Reshaping an antibody against a FliG domain

The starting design was an antibody Fv, modelled mainly against a helical face of a FliG C-terminal domain-containing protein from Nostocales.

Target: MVDSELLIGLSLDELGALAESALSPKNQKALDDLLIKNSANLLSNEETETLDTILAQVDQINIIKTRARYTLNIFQNKQQIA

Starting design: VH: EVQLQQSGPELVKPGASVKMSCKASGYTLTSWSMHWVKQKPGQGLEWIGYIYPDFDLTKYNEKFKGKATLTSDKSSSTAYMELSSLTSEDSAVYYCARRPNGFYWGQGTLVTVSA VL: DIVMTQSPATLSVTPGDRVSLSCRASQSIDDSLHWYRQKSHESPRLLIKYASELESGIPSRFSGSGSGSDFTLSINSVEPEDVGVYYCQNSHRQPWTFGSGTKLEIK

Co-folded model of the target and the binder:
Amino acid sequence: MVDSELLIGLSLDELGALAESALSPKNQKALDDLLIKNSANLLSNEETETLDTILAQVDQINIIKTRARYTLNIFQNKQQIA
Amino acid sequence: EVQLQQSGPELVKPGASVKMSCKASGYTLTSWSMHWVKQKPGQGLEWIGYIYPDFDLTKYNEKFKGKATLTSDKSSSTAYMELSSLTSEDSAVYYCARRPNGFYWGQGTLVTVSA
Amino acid sequence: DIVMTQSPATLSVTPGDRVSLSCRASQSIDDSLHWYRQKSHESPRLLIKYASELESGIPSRFSGSGSGSDFTLSINSVEPEDVGVYYCQNSHRQPWTFGSGTKLEIK
């Protein structure tokens, strides 16, 4: 059975790059601004929807990062055993 | 595959508080939100809110503000929900769940409020 | 809040039947609609994401269709293991809301 969480066909270098994925600088700035407004209870309904949209993108990036780190751990453990 | 392991059932008295836990395990995640959902016996599902630990962010369904308090311990990948001023209306199974792309659920924590 | 209305409330079927479960949103949610099945004494399990995308590991007899405010979950040949309550969920706008469920039973 193939482990569906593995990122098959990528080099260790590419897996490392994926493991360090991040939001674009534009979206990071938007997120930071919205978090400040949220802590001050100043978000509009529209801004709440934008925040949720950006958090969904963070979640997708975190899935990719987690799969990359999982794949790296599997391959690195096999190398240490050999 | 990430797994969500919730704390065991609670039998509590009206007026008390209860704190339950949800631990994420499986493979390493750096950050993501944890949602909570209520299901009364034989009834539907209600979204309570979420916590996003890396951003110190909590959001609540207005219906549960003042009832539920969400916290976390990031070092142990554990989220907590505390329910205060318990009444019989709070007797339910409480799920933790992760998104994205729909919810992926823990096994639930049964809370029974009984005199 | 976006109200999710499911019908029918209960559906009694024979194994092998083709069934359709309806979910209607009180306003457009585009395709931000997910379907879950909850078997007795279990947590909900994701079946369909974004109205029509089959979740990994879910049998191909399940399918979803619709967009906007009207959505359908179809099972083209019901098996005994499909017994449970089916919920649709809005993820378009907070608070995220669920339908009241459709209970699927075997006659």
């Amino acid at each position: 059975m193939v482990d569906s969480e593995l990122l098959i066909g990528l080099s260790l270098d590419e897996l490392g790059a994926l493991a360090e994925s991040a939001l674009s600088p534009k979206n990071q700035k938007a997120l930071d601004d919205l978090l400040i407004k949220n802590s001050a209870n100043l978000l509009s309904n529209e801004e709440t929807e934008t925040l949720d949209t950006i958090l969904a993108q963070v979640d997708q990036i975190n899935i990719i990062k987690t799969r990359a780190r999982y794949t790296l751990n599997i391959f690195q453990n096999k190398q240490q055993i050999a | 595959e990430v797994q969500l392991q919730q704390s065991g059932p609670e039998l509590v008295k009206p007026g008390a508080s209860v704190k339950m836990s949800c631990k994420a395990s499986g493979y390493t995640l750096t950050s993501w939100s944890m949602h909570w959902v209520k299901q009364k016996p034989g009834q539907g599902l209600e979204w309570i809110g979420y916590i996003y630990p890396d951003f110190d962010l909590t959001k609540y369904n207005e219906k549960f503000k003042g009832k539920a308090t969400l916290t976390s311990d990031k070092s142990s990948s554990t989220a907590y929900m505390e329910l205060s001023s318990l009444t019989s209306e709070d007797s339910a199974v409480y799920y933790c769940a992760r998104r994205p792309n729909g919810f992926y659920w823990g096994q639930g924590t049964l809370v029974t409020v009984s005199a | 809040d976006i109200v999710m209305t499911q019908s029918p409330a209960t559906l009694s079927v024979t194994p092998g039947d083709r069934v359709s479960l309806s979910c209607r949103a009180s306003q457009s949610i585009d395709d931000s609609l997910h379907w879950y099945r909850q078997k007795s004494h279990e947590s909900p399990r994701l079946l369909i994401k974004y109205a029509s995308e089959l979740e990994s590991g879910i049998p191909s007899r399940f399918s979803g269709s619709g967009s906007g405010s009207d959505f359908t979950l179809s099972i083209n040949s019901v098996e005994p293991e499909d017994v449970g309550v089916y919920y649709c969920q809005n993820s378009h706008r907070q608070p995220w809301t669920f339908g009241s469920g459709t209970k699927l039973e075997i006659k």

Numbering runs sequentially along each chain; residues marked VH or VL are the antibody's, and the rest are the target's. VH CDR2 lay over Leu31, Leu35, Leu51, Leu55 and Val58, while VH CDR3 met Asp59, Gln60 and Ile63. VH CDR1 reached Glu5, Asn62, Thr66 and Tyr70, and VL CDR3 faced Glu49 and Asp52. All structures and binding outcomes here were computed, not measured.

The first candidate, VH Y52G, removed a CDR2 tyrosine that rested on Leu55 and Asp59 and hydrogen-bonded to the latter. Predicted binding was far weaker than for the baseline, the best design so far. No reliable pose emerged, probably because glycine supplies neither a packing surface nor a hydroxyl.

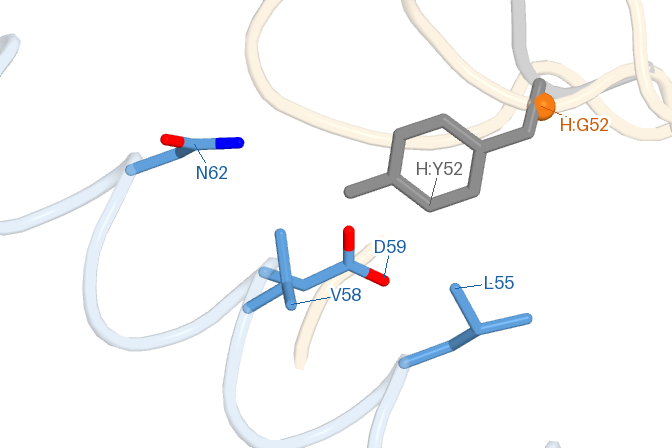
VH Y52G overlaid on the earlier pose near Leu55, Val58, Asp59 and Asn62, with the old side chain gray, the new residue orange and target residues blue. Dashes in these pictures mark polar contacts in a single prediction; the text counts only contacts that most of the models share.

VH Y52N was then paired with VH S31R, at a CDR1 serine whose backbone hydrogen-bonded to Asn62. The pair scored far below the baseline, again without a trustworthy pose. Losing the tyrosine ring could explain both candidates, though the arginine may have contributed.

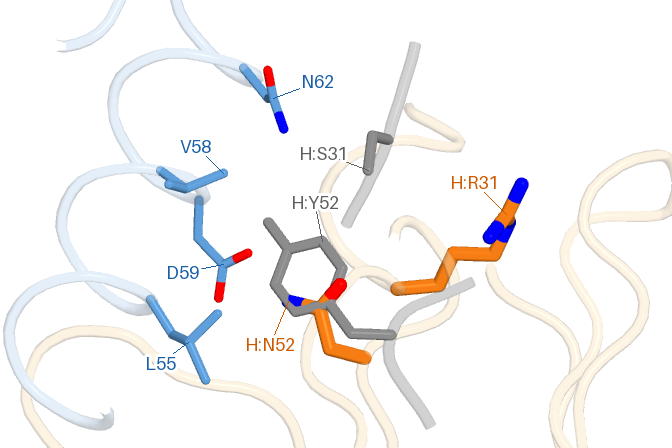
VH Y52N and S31R with Leu55, Val58, Asp59 and Asn62.

VH N101T replaced a CDR3 asparagine that hydrogen-bonded to Gln60. It was predicted to be harmless but was not kept. The threonine leaned on Ile63 instead, perhaps trading a polar contact for a comparable nonpolar one.

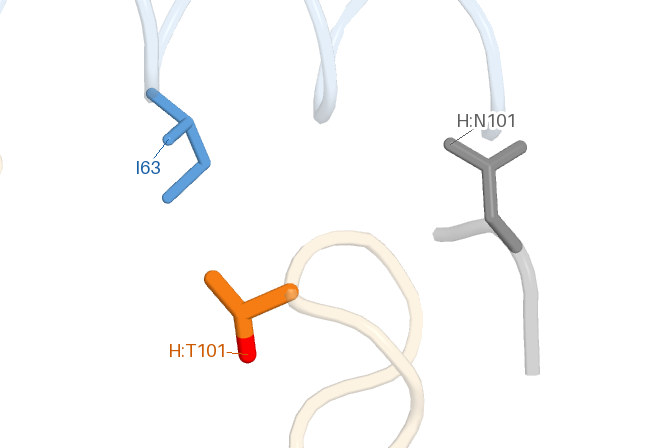
VH N101T beside Ile63, with the old binder overlaid on the new pose.

VH T58Q changed a CDR2 threonine with no lasting target contact. Predicted binding hardly moved, and the baseline stayed. Glutamine also made no steady contact, and VH Tyr52 stopped packing on Asp59 at no evident cost.

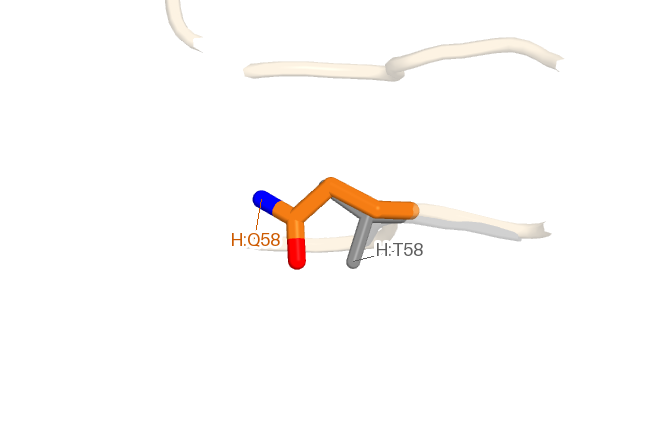
VH T58Q, with no target residue close enough to draw.

VH T58I put isoleucine at the same position. This candidate scored above the baseline and took its place. Isoleucine did not engage the target either, so contacts do not explain the gain; a branched, nonpolar side chain might support the loop better than threonine or glutamine.

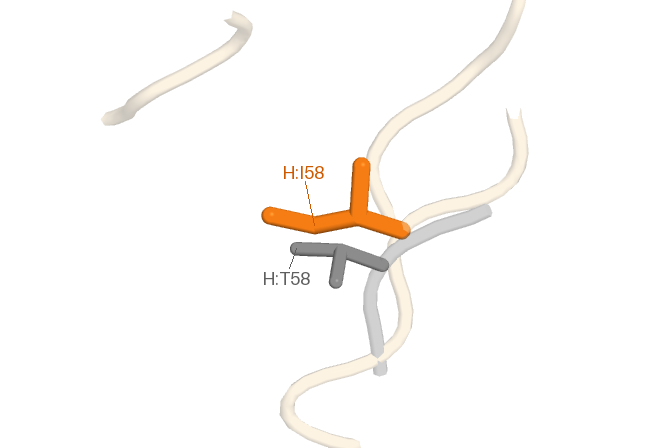
VH T58I, with no target residue within drawing range.

Next came VH L29F, at a CDR1 leucine lying against Thr66, with VL H92K, at a CDR3 histidine that grazed Glu49. Together they scored level with the baseline and were set aside. Neither new residue held a target contact, while VH Tyr27 lost Thr66 and VH Ser31 lost its bond to Asn62. These contacts may have mattered little, or opposing effects may have cancelled.

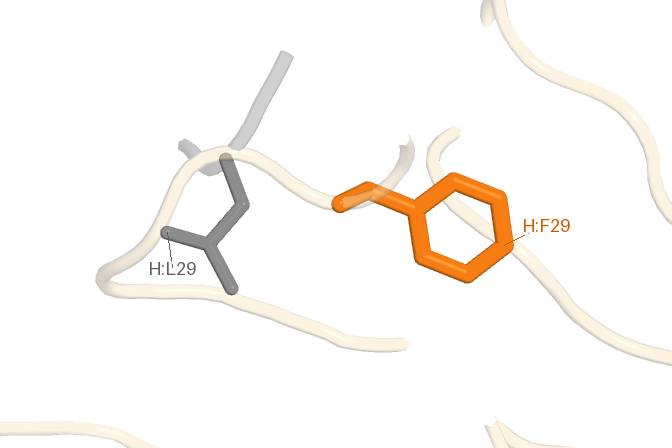
VH L29F, with the old binder overlaid on the new pose and no target residue nearby.

VH Y50H replaced a CDR2 tyrosine that hydrogen-bonded to Asp52 and packed against Leu55. Predicted binding became much weaker. Histidine only brushed Leu55, and VH Lys59 lost a hydrogen bond to Asn38. The smaller ring was probably too short to serve both of the tyrosine's partners.

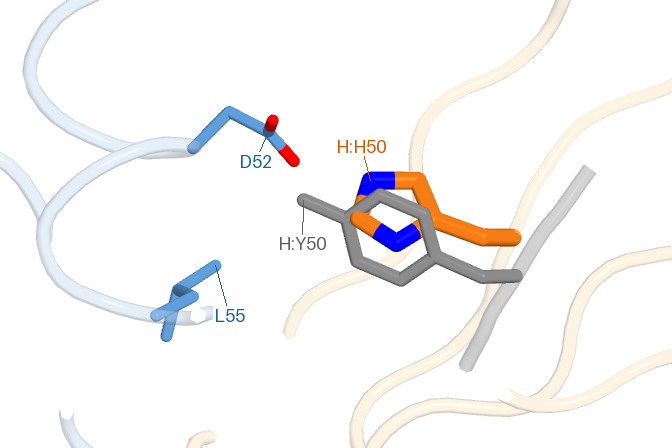
VH Y50H with Asp52 and Leu55.

The next candidate changed both CDR3 loops, with VH P100R and VL Q94T. The proline had sat against Asp59, Gln60 and Ile63, while the glutamine touched Thr48 and hydrogen-bonded to Asp52. Predicted binding was far stronger, and both entered the baseline.

The arginine kept Ile63 and formed a salt bridge with Glu5, in a target loop. The threonine packed against Asp52 and hydrogen-bonded to it through both backbone and side chain. VH Leu57 gained contact with Asn38, although VH Ser31, VH Lys59 and VL Trp96 each lost a contact. Both replacements plausibly suited their acidic partners, but neither was tried alone, so the credit cannot be divided.

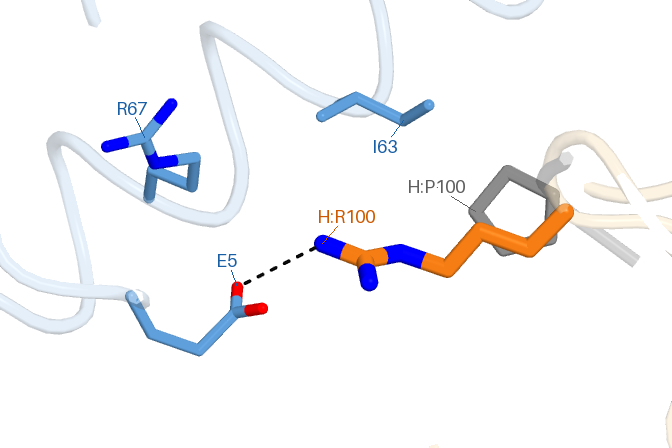
VH P100R with Glu5, Ile63 and Arg67, the old binder overlaid on the new pose.

VH W32Y exchanged a CDR1 tryptophan that covered Asn62 and Ile63. The replacement was predicted to be harmful. Tyrosine retained Ile63 and added a hydrogen bond to Thr66 but gave up Asn62, suggesting that the broader ring was worth more than the extra bond.

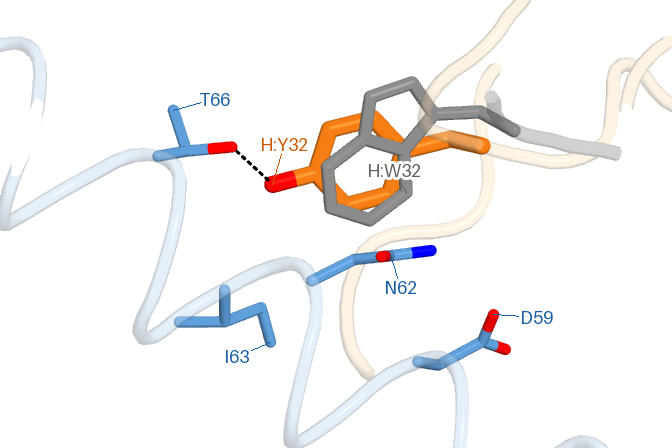
VH W32Y with Asp59, Asn62, Ile63 and Thr66.

VL R93P replaced a CDR3 arginine that lay along Glu49 and hydrogen-bonded to Thr53. It scored below the baseline. Proline still touched Glu49, but the Thr53 bond disappeared, as did the contact between VH Leu57 and Asn38. Removing a positive, hydrogen-bonding side chain from this acidic patch was a likely cause.

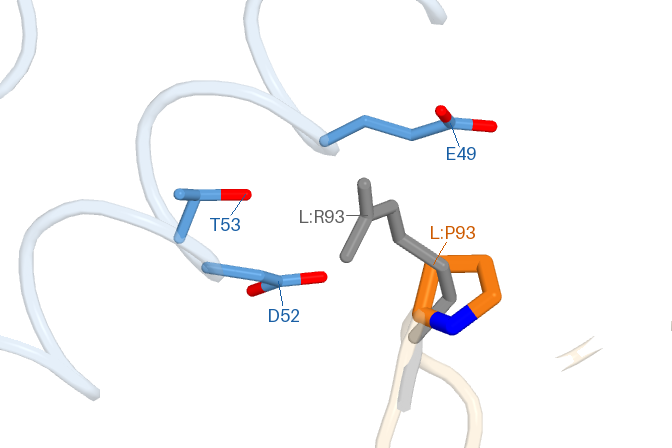
VL R93P with Glu49, Asp52 and Thr53.

VH Y50L and VH R100M were tried together. By then the tyrosine only skimmed Leu55, while the arginine held Glu5 and Ile63. Predicted binding was much weaker. Leucine made no steady contact, methionine kept Ile63 without the salt bridge, and VH Trp32 came away from Asn62 and Ile63. Gains elsewhere, including a salt bridge from VH Lys59 to Asp52, evidently did not compensate. Either replacement could have been responsible.

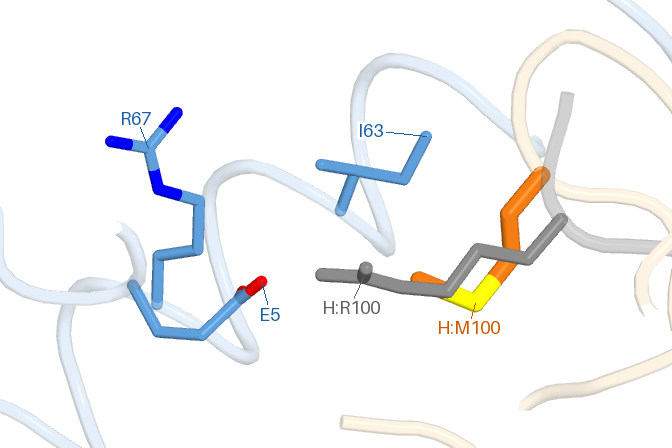
VH R100M with Glu5, Ile63 and Arg67.

Another candidate combined VH S31T, where the serine's backbone bonded to Asn62, with VL S32Y, at a CDR1 position lacking steady target contact. The pair was predicted to be harmless and was not retained. Threonine preserved the backbone bond, which needs no particular side chain, and added packing on Asn62. The new tyrosine found no partner, though VL Tyr50 gained a hydrogen bond to Gln60.

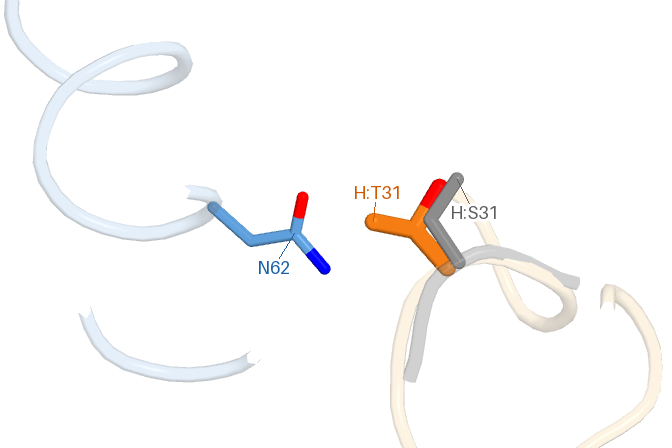
VH S31T beside Asn62.

VH L29F then returned alone, on a baseline where the leucine no longer held the target. Predicted binding was stronger, and the replacement was carried forward. Phenylalanine made no steady contact either, leaving the gain unexplained. Its earlier neutral showing could reflect the accompanying VL H92K or the different baseline.

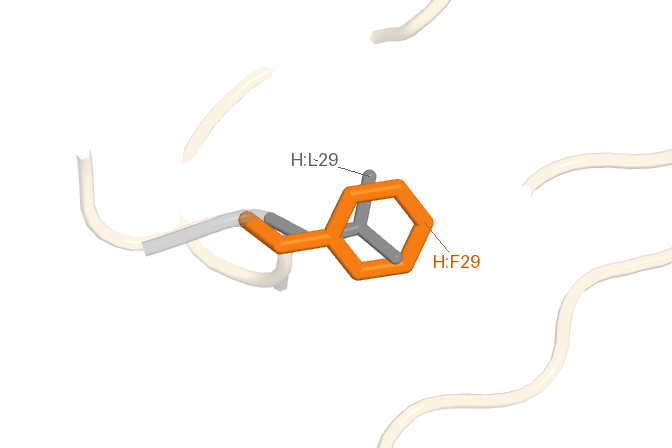
VH L29F, with no target residue close enough to show.

VH N101Y revisited the asparagine bonded to Gln60. This candidate scored far below the baseline. Tyrosine packed on Ile63 and VL Tyr50 picked up Gln60, but VL Arg93 lost a salt bridge to Glu49. Since threonine had given up the same Gln60 bond harmlessly on an earlier baseline, bulk was the likelier problem.

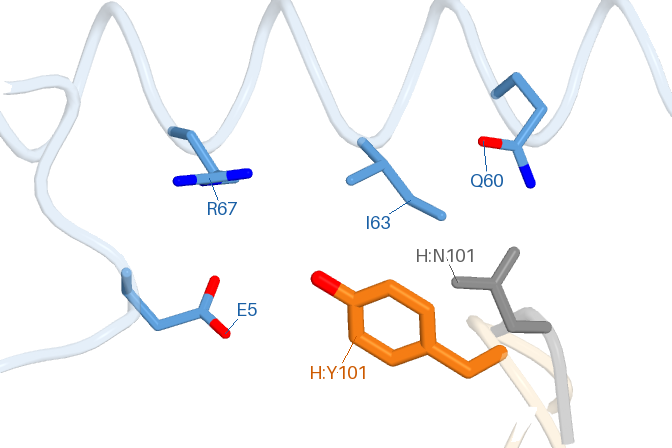
VH N101Y with Glu5, Gln60, Ile63 and Arg67.

VL S56D changed a CDR2 serine in glancing contact with Ser4. Predicted binding was essentially unchanged, so the serine stayed. Aspartate hydrogen-bonded to Ser4 but brought negative charge near Glu5, and the two effects may have offset each other.

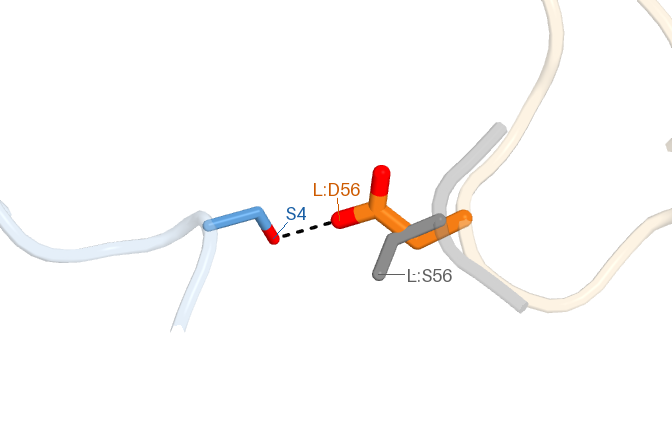
VL S56D beside Ser4.

VL Y50L replaced a CDR2 tyrosine that just reached Gln60. It scored about even with the baseline and was dropped. Leucine had no steady partner, suggesting that this marginal contact contributed little.

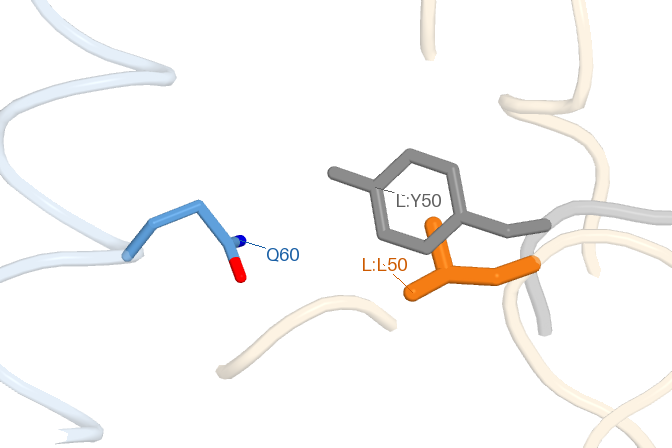
VL Y50L near Gln60.

VH L57F enlarged a CDR2 leucine nestled among Leu35, Asn38, Leu51 and Leu55. It was predicted to be very harmful. Phenylalanine kept Leu51 and Leu55 but exchanged the other two for Leu43 and Thr48, and the pose shifted. Despite new contacts with Asp52 and Asp59, VH Phe55 lost Leu31, VH Tyr52 its bond to Asn62, and VH Asn101 its bond to Gln60. The ring probably could not fit without displacing the antibody.

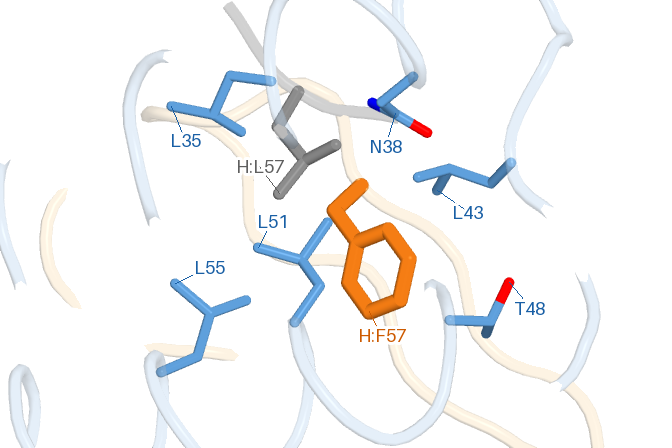
VH L57F with Leu35, Asn38, Leu43, Thr48, Leu51 and Leu55.

VH L57M offered the same site a flexible, unbranched side chain. Predicted binding was weaker, though less so than with phenylalanine. Methionine kept Leu35, Leu51 and Leu55 but missed Asn38, suggesting that leucine's shape mattered as well as its nonpolar character.

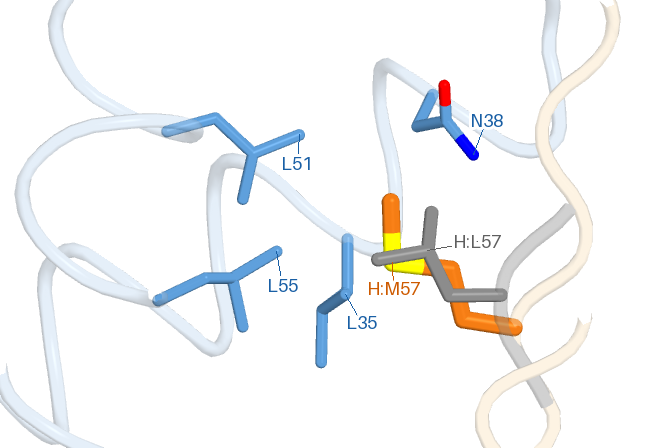
VH L57M with Leu35, Asn38, Leu51 and Leu55.

The best design overall carried VH L29F, T58I and P100R together with VL Q94T. It had a confidently modelled interface and far stronger predicted binding than the start.

Final design: VH: EVQLQQSGPELVKPGASVKMSCKASGYTFTSWSMHWVKQKPGQGLEWIGYIYPDFDLIKYNEKFKGKATLTSDKSSSTAYMELSSLTSEDSAVYYCARRRNGFYWGQGTLVTVSA VL: DIVMTQSPATLSVTPGDRVSLSCRASQSIDDSLHWYRQKSHESPRLLIKYASELESGIPSRFSGSGSGSDFTLSINSVEPEDVGVYYCQNSHRTPWTFGSGTKLEIK

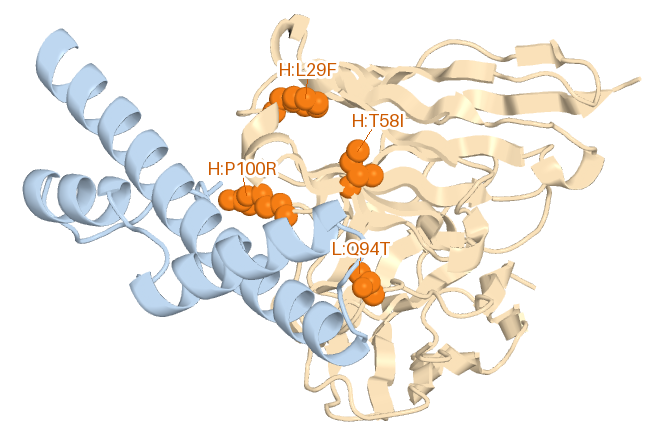
The final complex, with the target pale blue, the binder pale orange and side chains differing from the start as orange spheres.

For this target, the predictions favored a close nonpolar fit over the leucine patch, with VH Phe55 covering Leu31, Leu35, Leu55 and Val58 and a leucine at VH 57 beside it. They favored tyrosines at VH 50 and 52 against Leu55, the latter bonding to Asp59 and Asn62, and a broad tryptophan at VH 32 over Asn62 and Ile63.

Around that core, the favored design met acidic residues with positive charges and hydrogen-bond donors: VH Arg99 at Asp59, VH Arg100 at Glu5, VL Arg93 at Glu49 and VL Thr94 at Asp52. Nonpolar residues at VH 29 and 58 were predicted to help without steady target contact. The predictions argued against shrinking the aromatics at VH 32, 50 and 52, putting a ring at VH 57 or 101, or trading VL Arg93 for proline.